The target is a bacterial GIY-YIG domain-containing protein.

Target sequence: MTDRWYLYLVRTASGNLYTGITTDVERRFAEHQAGAPKGARSLRGKGPLTLVFQTTAGDRSRALKLEWQLKRWPKARKEALINGEFSLPDGA

Starting antibody Fv, numbered sequentially along each chain: VH: EVQLQESGAELVRPGTSVKMSCKAAGYTFTDYPTGWVKQRPGHGLEWIGDILPLAGAANYNEKFKGKATLTADTSSSTAYMQLSSLTSEDSALYYCARLDVGDDDTFDYWGQGTLVTVSA VL: DIVMTQSPASLSASVGETVTITCRASENNGLDVTWYQQKQGKSPQLLVYNTKDLEEGVPSRFSGSGSGTQFSLKINSLQPEDFGSYYCQHSLYGRLTFGTGTKLEIK

Co-folded model of the target and the binder:
Amino acid sequence: MTDRWYLYLVRTASGNLYTGITTDVERRFAEHQAGAPKGARSLRGKGPLTLVFQTTAGDRSRALKLEWQLKRWPKARKEALINGEFSLPDGA
Amino acid sequence: EVQLQESGAELVRPGTSVKMSCKAAGYTFTDYPTGWVKQRPGHGLEWIGDILPLAGAANYNEKFKGKATLTADTSSSTAYMQLSSLTSEDSALYYCARLDVGDDDTFDYWGQGTLVTVSA
Amino acid sequence: DIVMTQSPASLSASVGETVTITCRASENNGLDVTWYQQKQGKSPQLLVYNTKDLEEGVPSRFSGSGSGTQFSLKINSLQPEDFGSYYCQHSLYGRLTFGTGTKLEIK
């Protein structure tokens, strides 16, 4: 059975967006909220954090590609995705 | 152990092109973007761009669009940078470095640098 | 793009002194900075990430601080191996900017 990966966005207290991938969004977000040692270095001390988007991303290779692509997006494009103005391509 | 091994020094003429390589070892090459950084003697560091091997598309500093072309070969775990239309301003030390996927845009491992000298 | 300006550009100091290097961002985006150390003739090495967190193996005499547009790297009780160049780095929307650099020389 192929592992199912998810792409997600977290909003910091300042309103900035973090792009991540994981197999378990609830667990990973809790790790970010808890901070060190498991939370992402760039999110430590940036709370309160809000999980603002998640979607299926397919296998690990596709999820990594999506994460890399989205990290290069301007904030306005990420906000449009969050608001449902468009959808990411189906990984299947 | 993570290692990035860059190709050897290049002495080249103005108006030509040069292609340098960065061979990755000790990690899964396709999991991390590879970035490129320019350092002129006595100057600071300047980000050129980065590439995620499976994406096939590079992310460029606007200043280097048209100057630098980034590619990657997943079968050899090697990233490449080509510099075109060389001038004396392109004489520099060029580093490749691994971007940490788990952290936002942090270069955690660096190659030894490729020295490019453009001389008539 | 964000401009990262370091001060001072060059600094002479003696072993045992404490020095502070600053890095100023042209705008506040609420994000952190990374510091790199580059010893003469060597590649840069990751020193501090997330503004204040030391990379594995970095001595505790180094400390990072700051927020908003002002960030600092402090080196307590300088050692001979600390001389070299220091760079801050910021990233925003996949665009990376290094600071202008600070060369730390032995006096």
């Amino acid at each position: 059975m192929t592992d199912r990966w998810y792409l997600y966005l977290v909003r910091t207290a300042s309103g900035n967006l973090y792009t991540g991938i994981t197999t378990d969004v609830e667990r990973r977000f809790a790790e970010h909220q808890a901070g060190a040692p498991k939370g992402a270095r760039s999110l430590r001390g940036k709370g309160p954090l809000t999980l603002v988007f998640q979607t299926t991303a397919g296998d690990r290779s596709r999820a990594l590609k999506l994460e890399w692509q989205l990290k290069r997006w301007p904030k306005a494009r990420k906000e449009a995705l969050i608001n449902g103005e468009f959808s990411l391509p189906d990984g299947a | 152990e993570v290692q990035l091994q860059e190709s050897g020094a290049e002495l080249v003429r103005p108006g030509t092109s040069v292609k340098m390589s960065c061979k990755a070892a000790g990690y899964t090459f396709t999991d991390y973007p590879t970035g490129w950084v320019k350092q002129r003697p006595g100057h600071g560091l300047e980000w050129i761009g980065d590439i995620l091997p499976l994406a096939g598309a590079a992310n460029y500093n606007e200043k280097f669009k048209g100057k630098a072309t980034l590619t990657a070969d997943t079968s050899s775990s090697t990233a490449y940078m080509q510099l075109s239309s060389l001038t004396s301003e392109d004489s520099a030390l060029y580093y490749c470095a691994r971007l940490d996927v788990g952290d936002d845009d942090t270069f955690d491992y660096w190659g030894q640098g490729t020295l490019v000298t453009v001389s008539a | 793009d964000i401009v990262m300006t370091q001060s001072p550009a060059s600094l002479s100091a003696s072993v045992g002194e404490t020095v502070t290097i600053t890095c100023r961002a042209s705008e506040n985006n609420g994000l952190d900075v990374t510091w790199y150390q580059q010893k003469q003739g060597k590649s840069p090495q990751l020193l501090v990430y997330n503004t204040k967190d030391l990379e594995e193996g970095v001595p505790s005499r180094f400390s990072g601080s700051g927020s908003g547009t002002q960030f600092s790297l402090k080196i307590n009780s300088l050692q001979p191996e600390d001389f070299g160049s220091y760079y801050c780095q910021h990233s925003l929307y996949g665009r990376l900017t290094f600071g202008t650099g600070t060369k730390l020389e032995i006096k």

The structures and outcomes here all come from a computer model, and none was measured in a lab.

The first design made the replacement VL Y93D, in CDR-L3, and was a better predicted binder than the start. The tyrosine had rested against the target's P74 and K75, whereas the aspartate only grazed the stretch from K71 to P74. A negative charge may have suited this basic patch, although no salt bridge appeared. This became the running best.

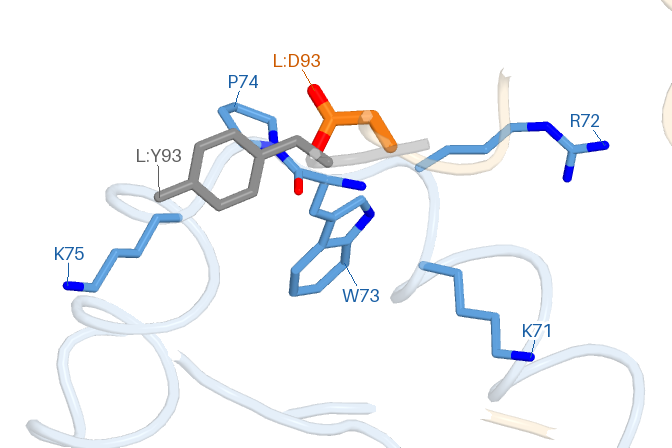
VL Y93D beside target residues K71 to K75, with the old side chain in gray, the new one in orange and the target in blue. Only one of the repeated predictions is pictured each time, with dashes for its possible hydrogen bonds; only those that persist from model to model count as bonds in the text.

VH D31E in CDR-H1 and VH V101F in CDR-H3 came together and were predicted to strengthen binding. The glutamate kept the salt bridge to the target's R60 and added contact with L64. Where valine had hardly reached the target, phenylalanine lay against E67 and W68, and its backbone hydrogen-bonded to K71. VL D93 also gained a salt bridge to the target's K78. Fuller coverage of the helix probably helped, and both replacements were kept.

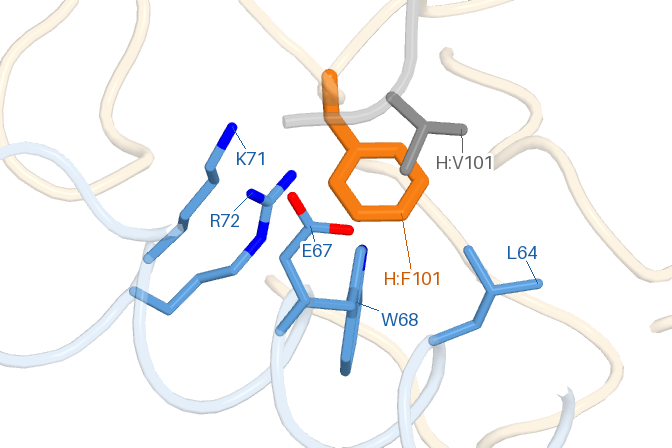
VH V101F near the target's E67, W68 and K71, with the old binder laid onto the new pose.

With VH L52F, in CDR-H2, the design was superior by the score. Leucine had leaned on the target's W68, and the broader ring covered L64 as well, plausibly burying more of this hydrophobic patch. Among other shifts, VH D105 took over from VH D50 in pairing with the target's R72. The replacement joined the running best.

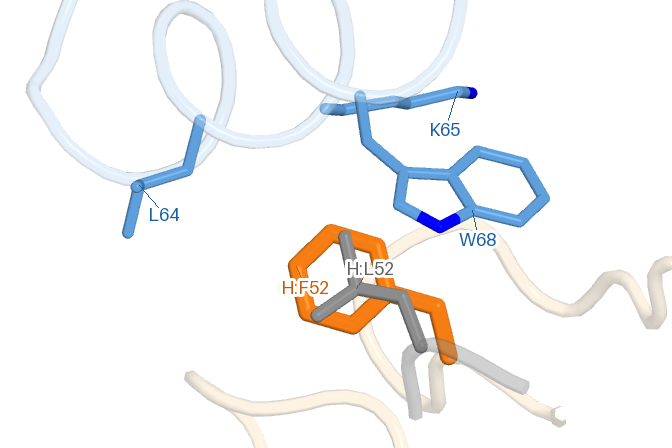
VH L52F with the target's L64, K65 and W68.

VL E55F, in CDR-L2, left predicted binding about the same. Neither side chain made lasting contact with the target, so the ring apparently had nothing to grip. The running best stood.

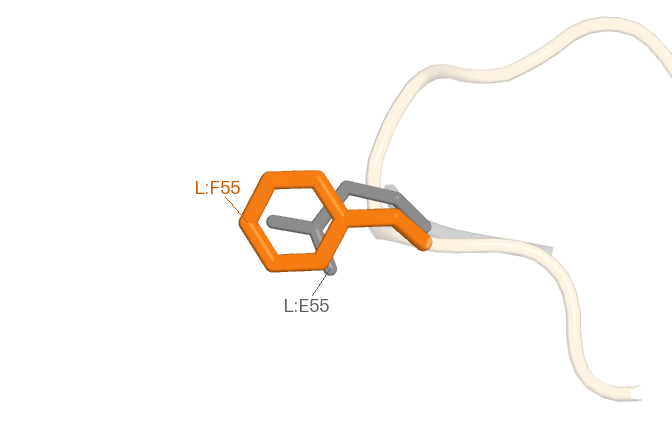
VL E55F, with no target residue near enough to be drawn.

The design carrying VH F101Y was a poorer predicted binder. Tyrosine preserved the contact with the target's W68 and the backbone hydrogen bond to K71, but no longer sat against E67. The added hydroxyl may have been hard to accommodate there, and phenylalanine stayed.

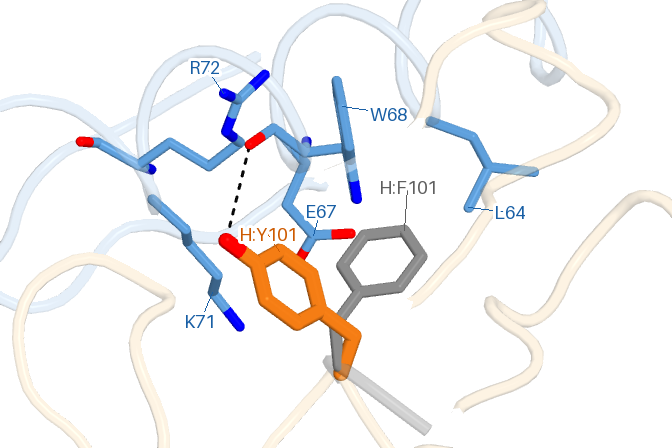
VH F101Y near the target's E67, W68 and K71.

Pairing VH L54T in CDR-H2 with VH D103N in CDR-H3 made binding less likely, by the model. The leucine had nestled against the target's S61 and L64, while threonine merely brushed K65. The aspartate had hydrogen-bonded to the target's S42 and to the backbone of R41 and S42, but neutral asparagine held no stable contact. Either loss could have been responsible, and neither replacement was kept.

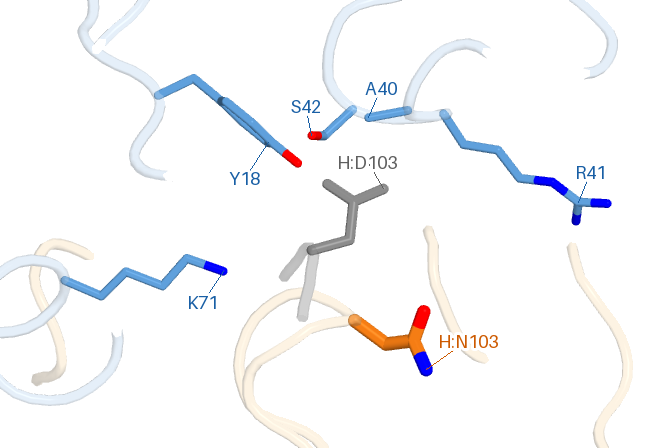
VH D103N near the target's A40, R41 and S42.

VL G94K, in CDR-L3, was expected to give a much weaker binder. Glycine had only skimmed the target's K71 and R72. Lysine pressed against R72, and neighboring VL D93 lost its contact with the target's W73. Putting a long, positive side chain beside an arginine may have caused both crowding and repulsion. The design was dropped.

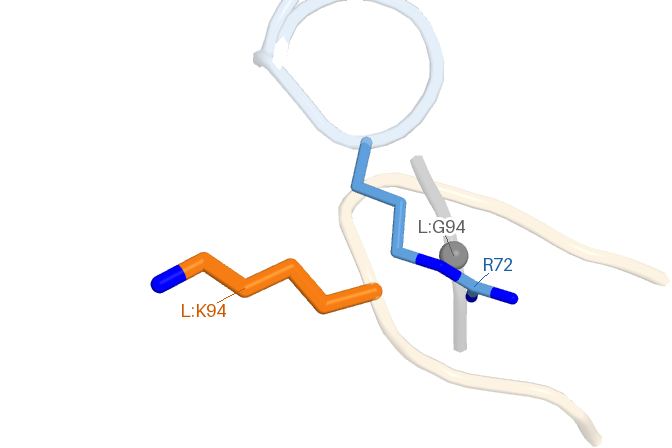
VL G94K next to the target's R72.

Next came VH L99S with VH F101S, both in CDR-H3, and the result was far inferior by the score. The first replacement removed only a faint contact with the target's R72. The second gave up the ring's fit against E67 and W68, along with the backbone hydrogen bond to K71. That looked like the greater loss, but the leucine may also have supported the loop. Both were discarded.

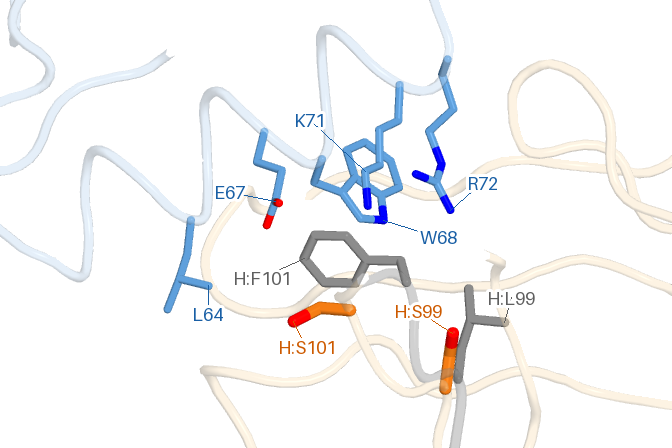
VH F101S and VH L99S with the target's E67, W68, K71 and R72.

VL D93L was predicted to weaken binding. In the running best, the aspartate sat against the target's W73 and P74, which leucine only grazed. The backbone hydrogen bond from VL N29 to the target's N16 also disappeared. With both tyrosine and leucine trailing aspartate, this basic neighborhood seemed to prefer a small acid to a larger, uncharged group. Aspartate remained.

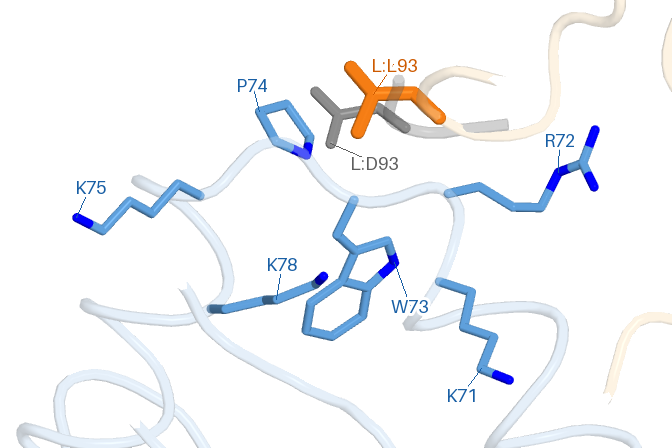
VL D93L beside the target's W73, P74 and K78.

A design combining VH G102S and VH D105F, in CDR-H3, was about as likely to bind as the running best, by the model. Serine retained glycine's backbone hydrogen bond to the target's K71. Phenylalanine traded the aspartate's salt bridge with R72 for contact with K71, so gain and loss may have canceled. The pair was not carried forward.

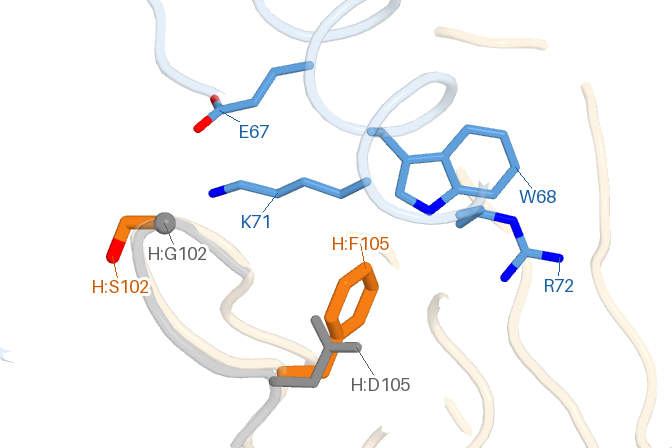
VH G102S and VH D105F near the target's K71 and R72.

VH F101M together with VH G102T gave a poorer predicted binder. Methionine touched the target's W68 and K71 but, like tyrosine and serine before it, lacked phenylalanine's fit against E67. Threonine lost the backbone hydrogen bond that glycine had made to K71. The salt bridges from VH D105 to the target's R72 and from VL D53 to its R41 went too. The cost could not be assigned to either replacement, and both were set aside.

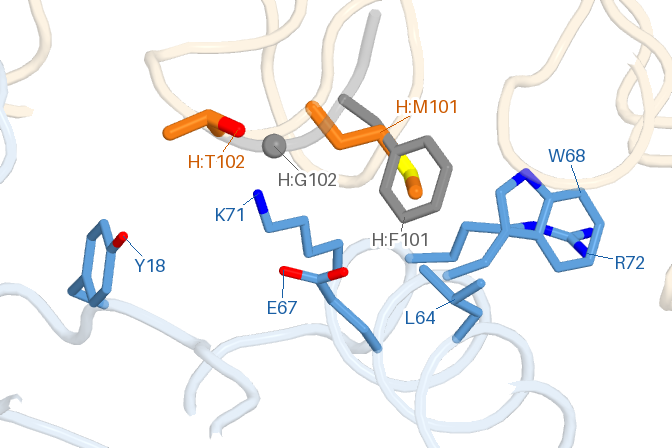
VH F101M and VH G102T with the target's Y18, E67, W68 and K71.

The replacements VL G30D in CDR-L1 and VL D53N in CDR-L2 were expected to make a stronger binder. Glycine had scarcely met the target's N16 and K46. The new aspartate settled against S14 and K46, hydrogen-bonding to the former and, through the backbone, to the latter. Asparagine stayed against the target's R41, with a hydrogen bond in place of the salt bridge, while VL D32 lost its salt bridge to K46. The added polar contacts may have outweighed those losses, and the pair entered the running best.

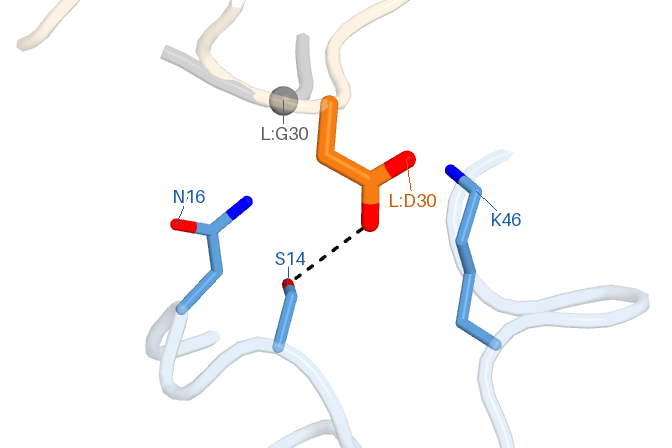
VL G30D near the target's S14, N16 and K46.

After VH D104T, in CDR-H3, the design was far less likely to bind, by the model. Both side chains made only glancing contact around the target's S42, which did little to explain so large a drop. The effect may have been indirect: VH D103 shifted toward the target's A40 and R41, VH D105 lost its salt bridge to R72, and VL D30 lost its backbone hydrogen bond to K46. The aspartate was retained.

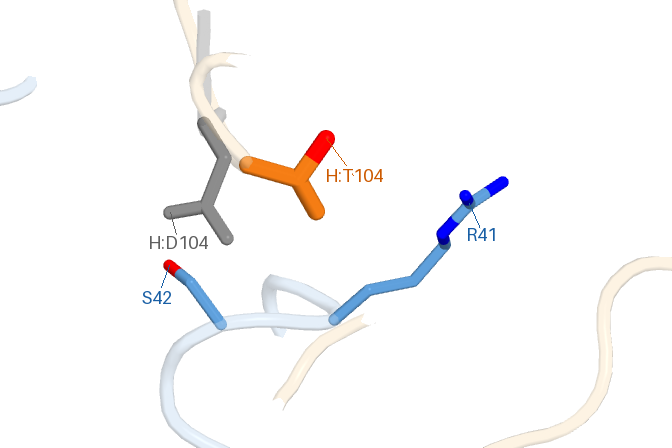
VH D104T beside the target's R41 and S42.

Combining VH D50S in CDR-H2 with VH G102P was predicted to weaken binding sharply. Serine lost the aspartate's hydrogen bond to the target's W68. Proline kept the backbone hydrogen bond to K71, but adjacent VH F101 lost its own, perhaps because proline constrained the loop. Either replacement could have done the damage, and the running best was unchanged.

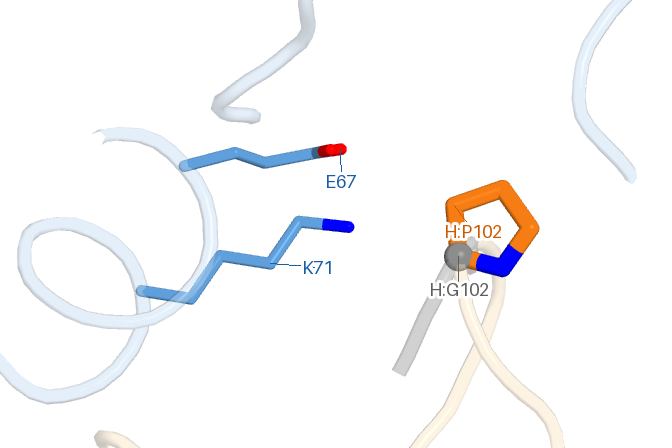
VH G102P near the target's E67 and K71.

VH E31D restored the starting residue and was level with the running best by the score. Aspartate matched glutamate's salt bridge to the target's R60 and its contact with L64. This suggested that the earlier paired gain owed more to VH V101F than to VH D31E. Glutamate stayed.

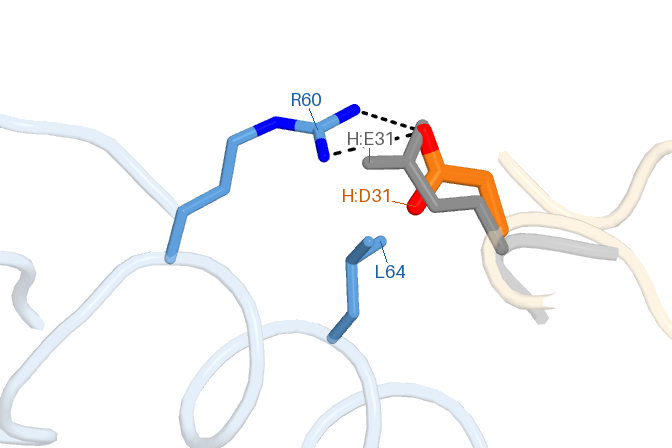
VH E31D with the target's R60 and L64.

The best design overall carried VH D31E, L52F and V101F, with VL G30D, D53N and Y93D. It was a far better predicted binder than the start, and its interface was modeled with confidence.

Final sequence: VH: EVQLQESGAELVRPGTSVKMSCKAAGYTFTEYPTGWVKQRPGHGLEWIGDIFPLAGAANYNEKFKGKATLTADTSSSTAYMQLSSLTSEDSALYYCARLDFGDDDTFDYWGQGTLVTVSA VL: DIVMTQSPASLSASVGETVTITCRASENNDLDVTWYQQKQGKSPQLLVYNTKNLEEGVPSRFSGSGSGTQFSLKINSLQPEDFGSYYCQHSLDGRLTFGTGTKLEIK

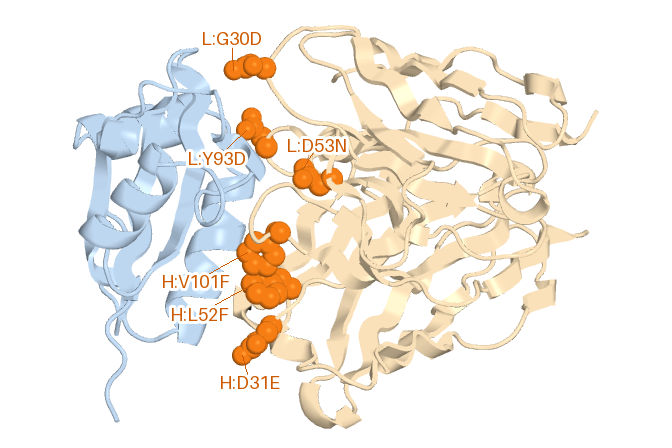
The whole final complex, with the target in pale blue, the binder in pale orange and the side chains that differ from the start as orange spheres.

For this target, the predictions favored hydrophobic cover over the helix bearing L64, E67 and W68. Phenylalanine suited both VH 52 and VH 101, with VH L54 alongside and the CDR-H3 backbone hydrogen-bonding to the target's K71. Around that core they favored acidic and polar groups: either acid at VH 31 for the target's R60, aspartate at VL 93 near W73 and K78, and aspartate at VH 104. Support for VL D30 by the target's S14 and K46, VL N53 by R41, VH D50 by W68 and VH D103 by S42 came only from paired replacements.

The predictions disfavored lysine at VL 94, tyrosine or leucine at VL 93, and threonine at VH 104, even though that position hardly met the target. Every design that replaced VH F101 also fared worse, as did those with threonine or proline at VH 102, where glycine or serine was tolerated. An aromatic ring at VL 55, out of the target's reach, brought no predicted benefit.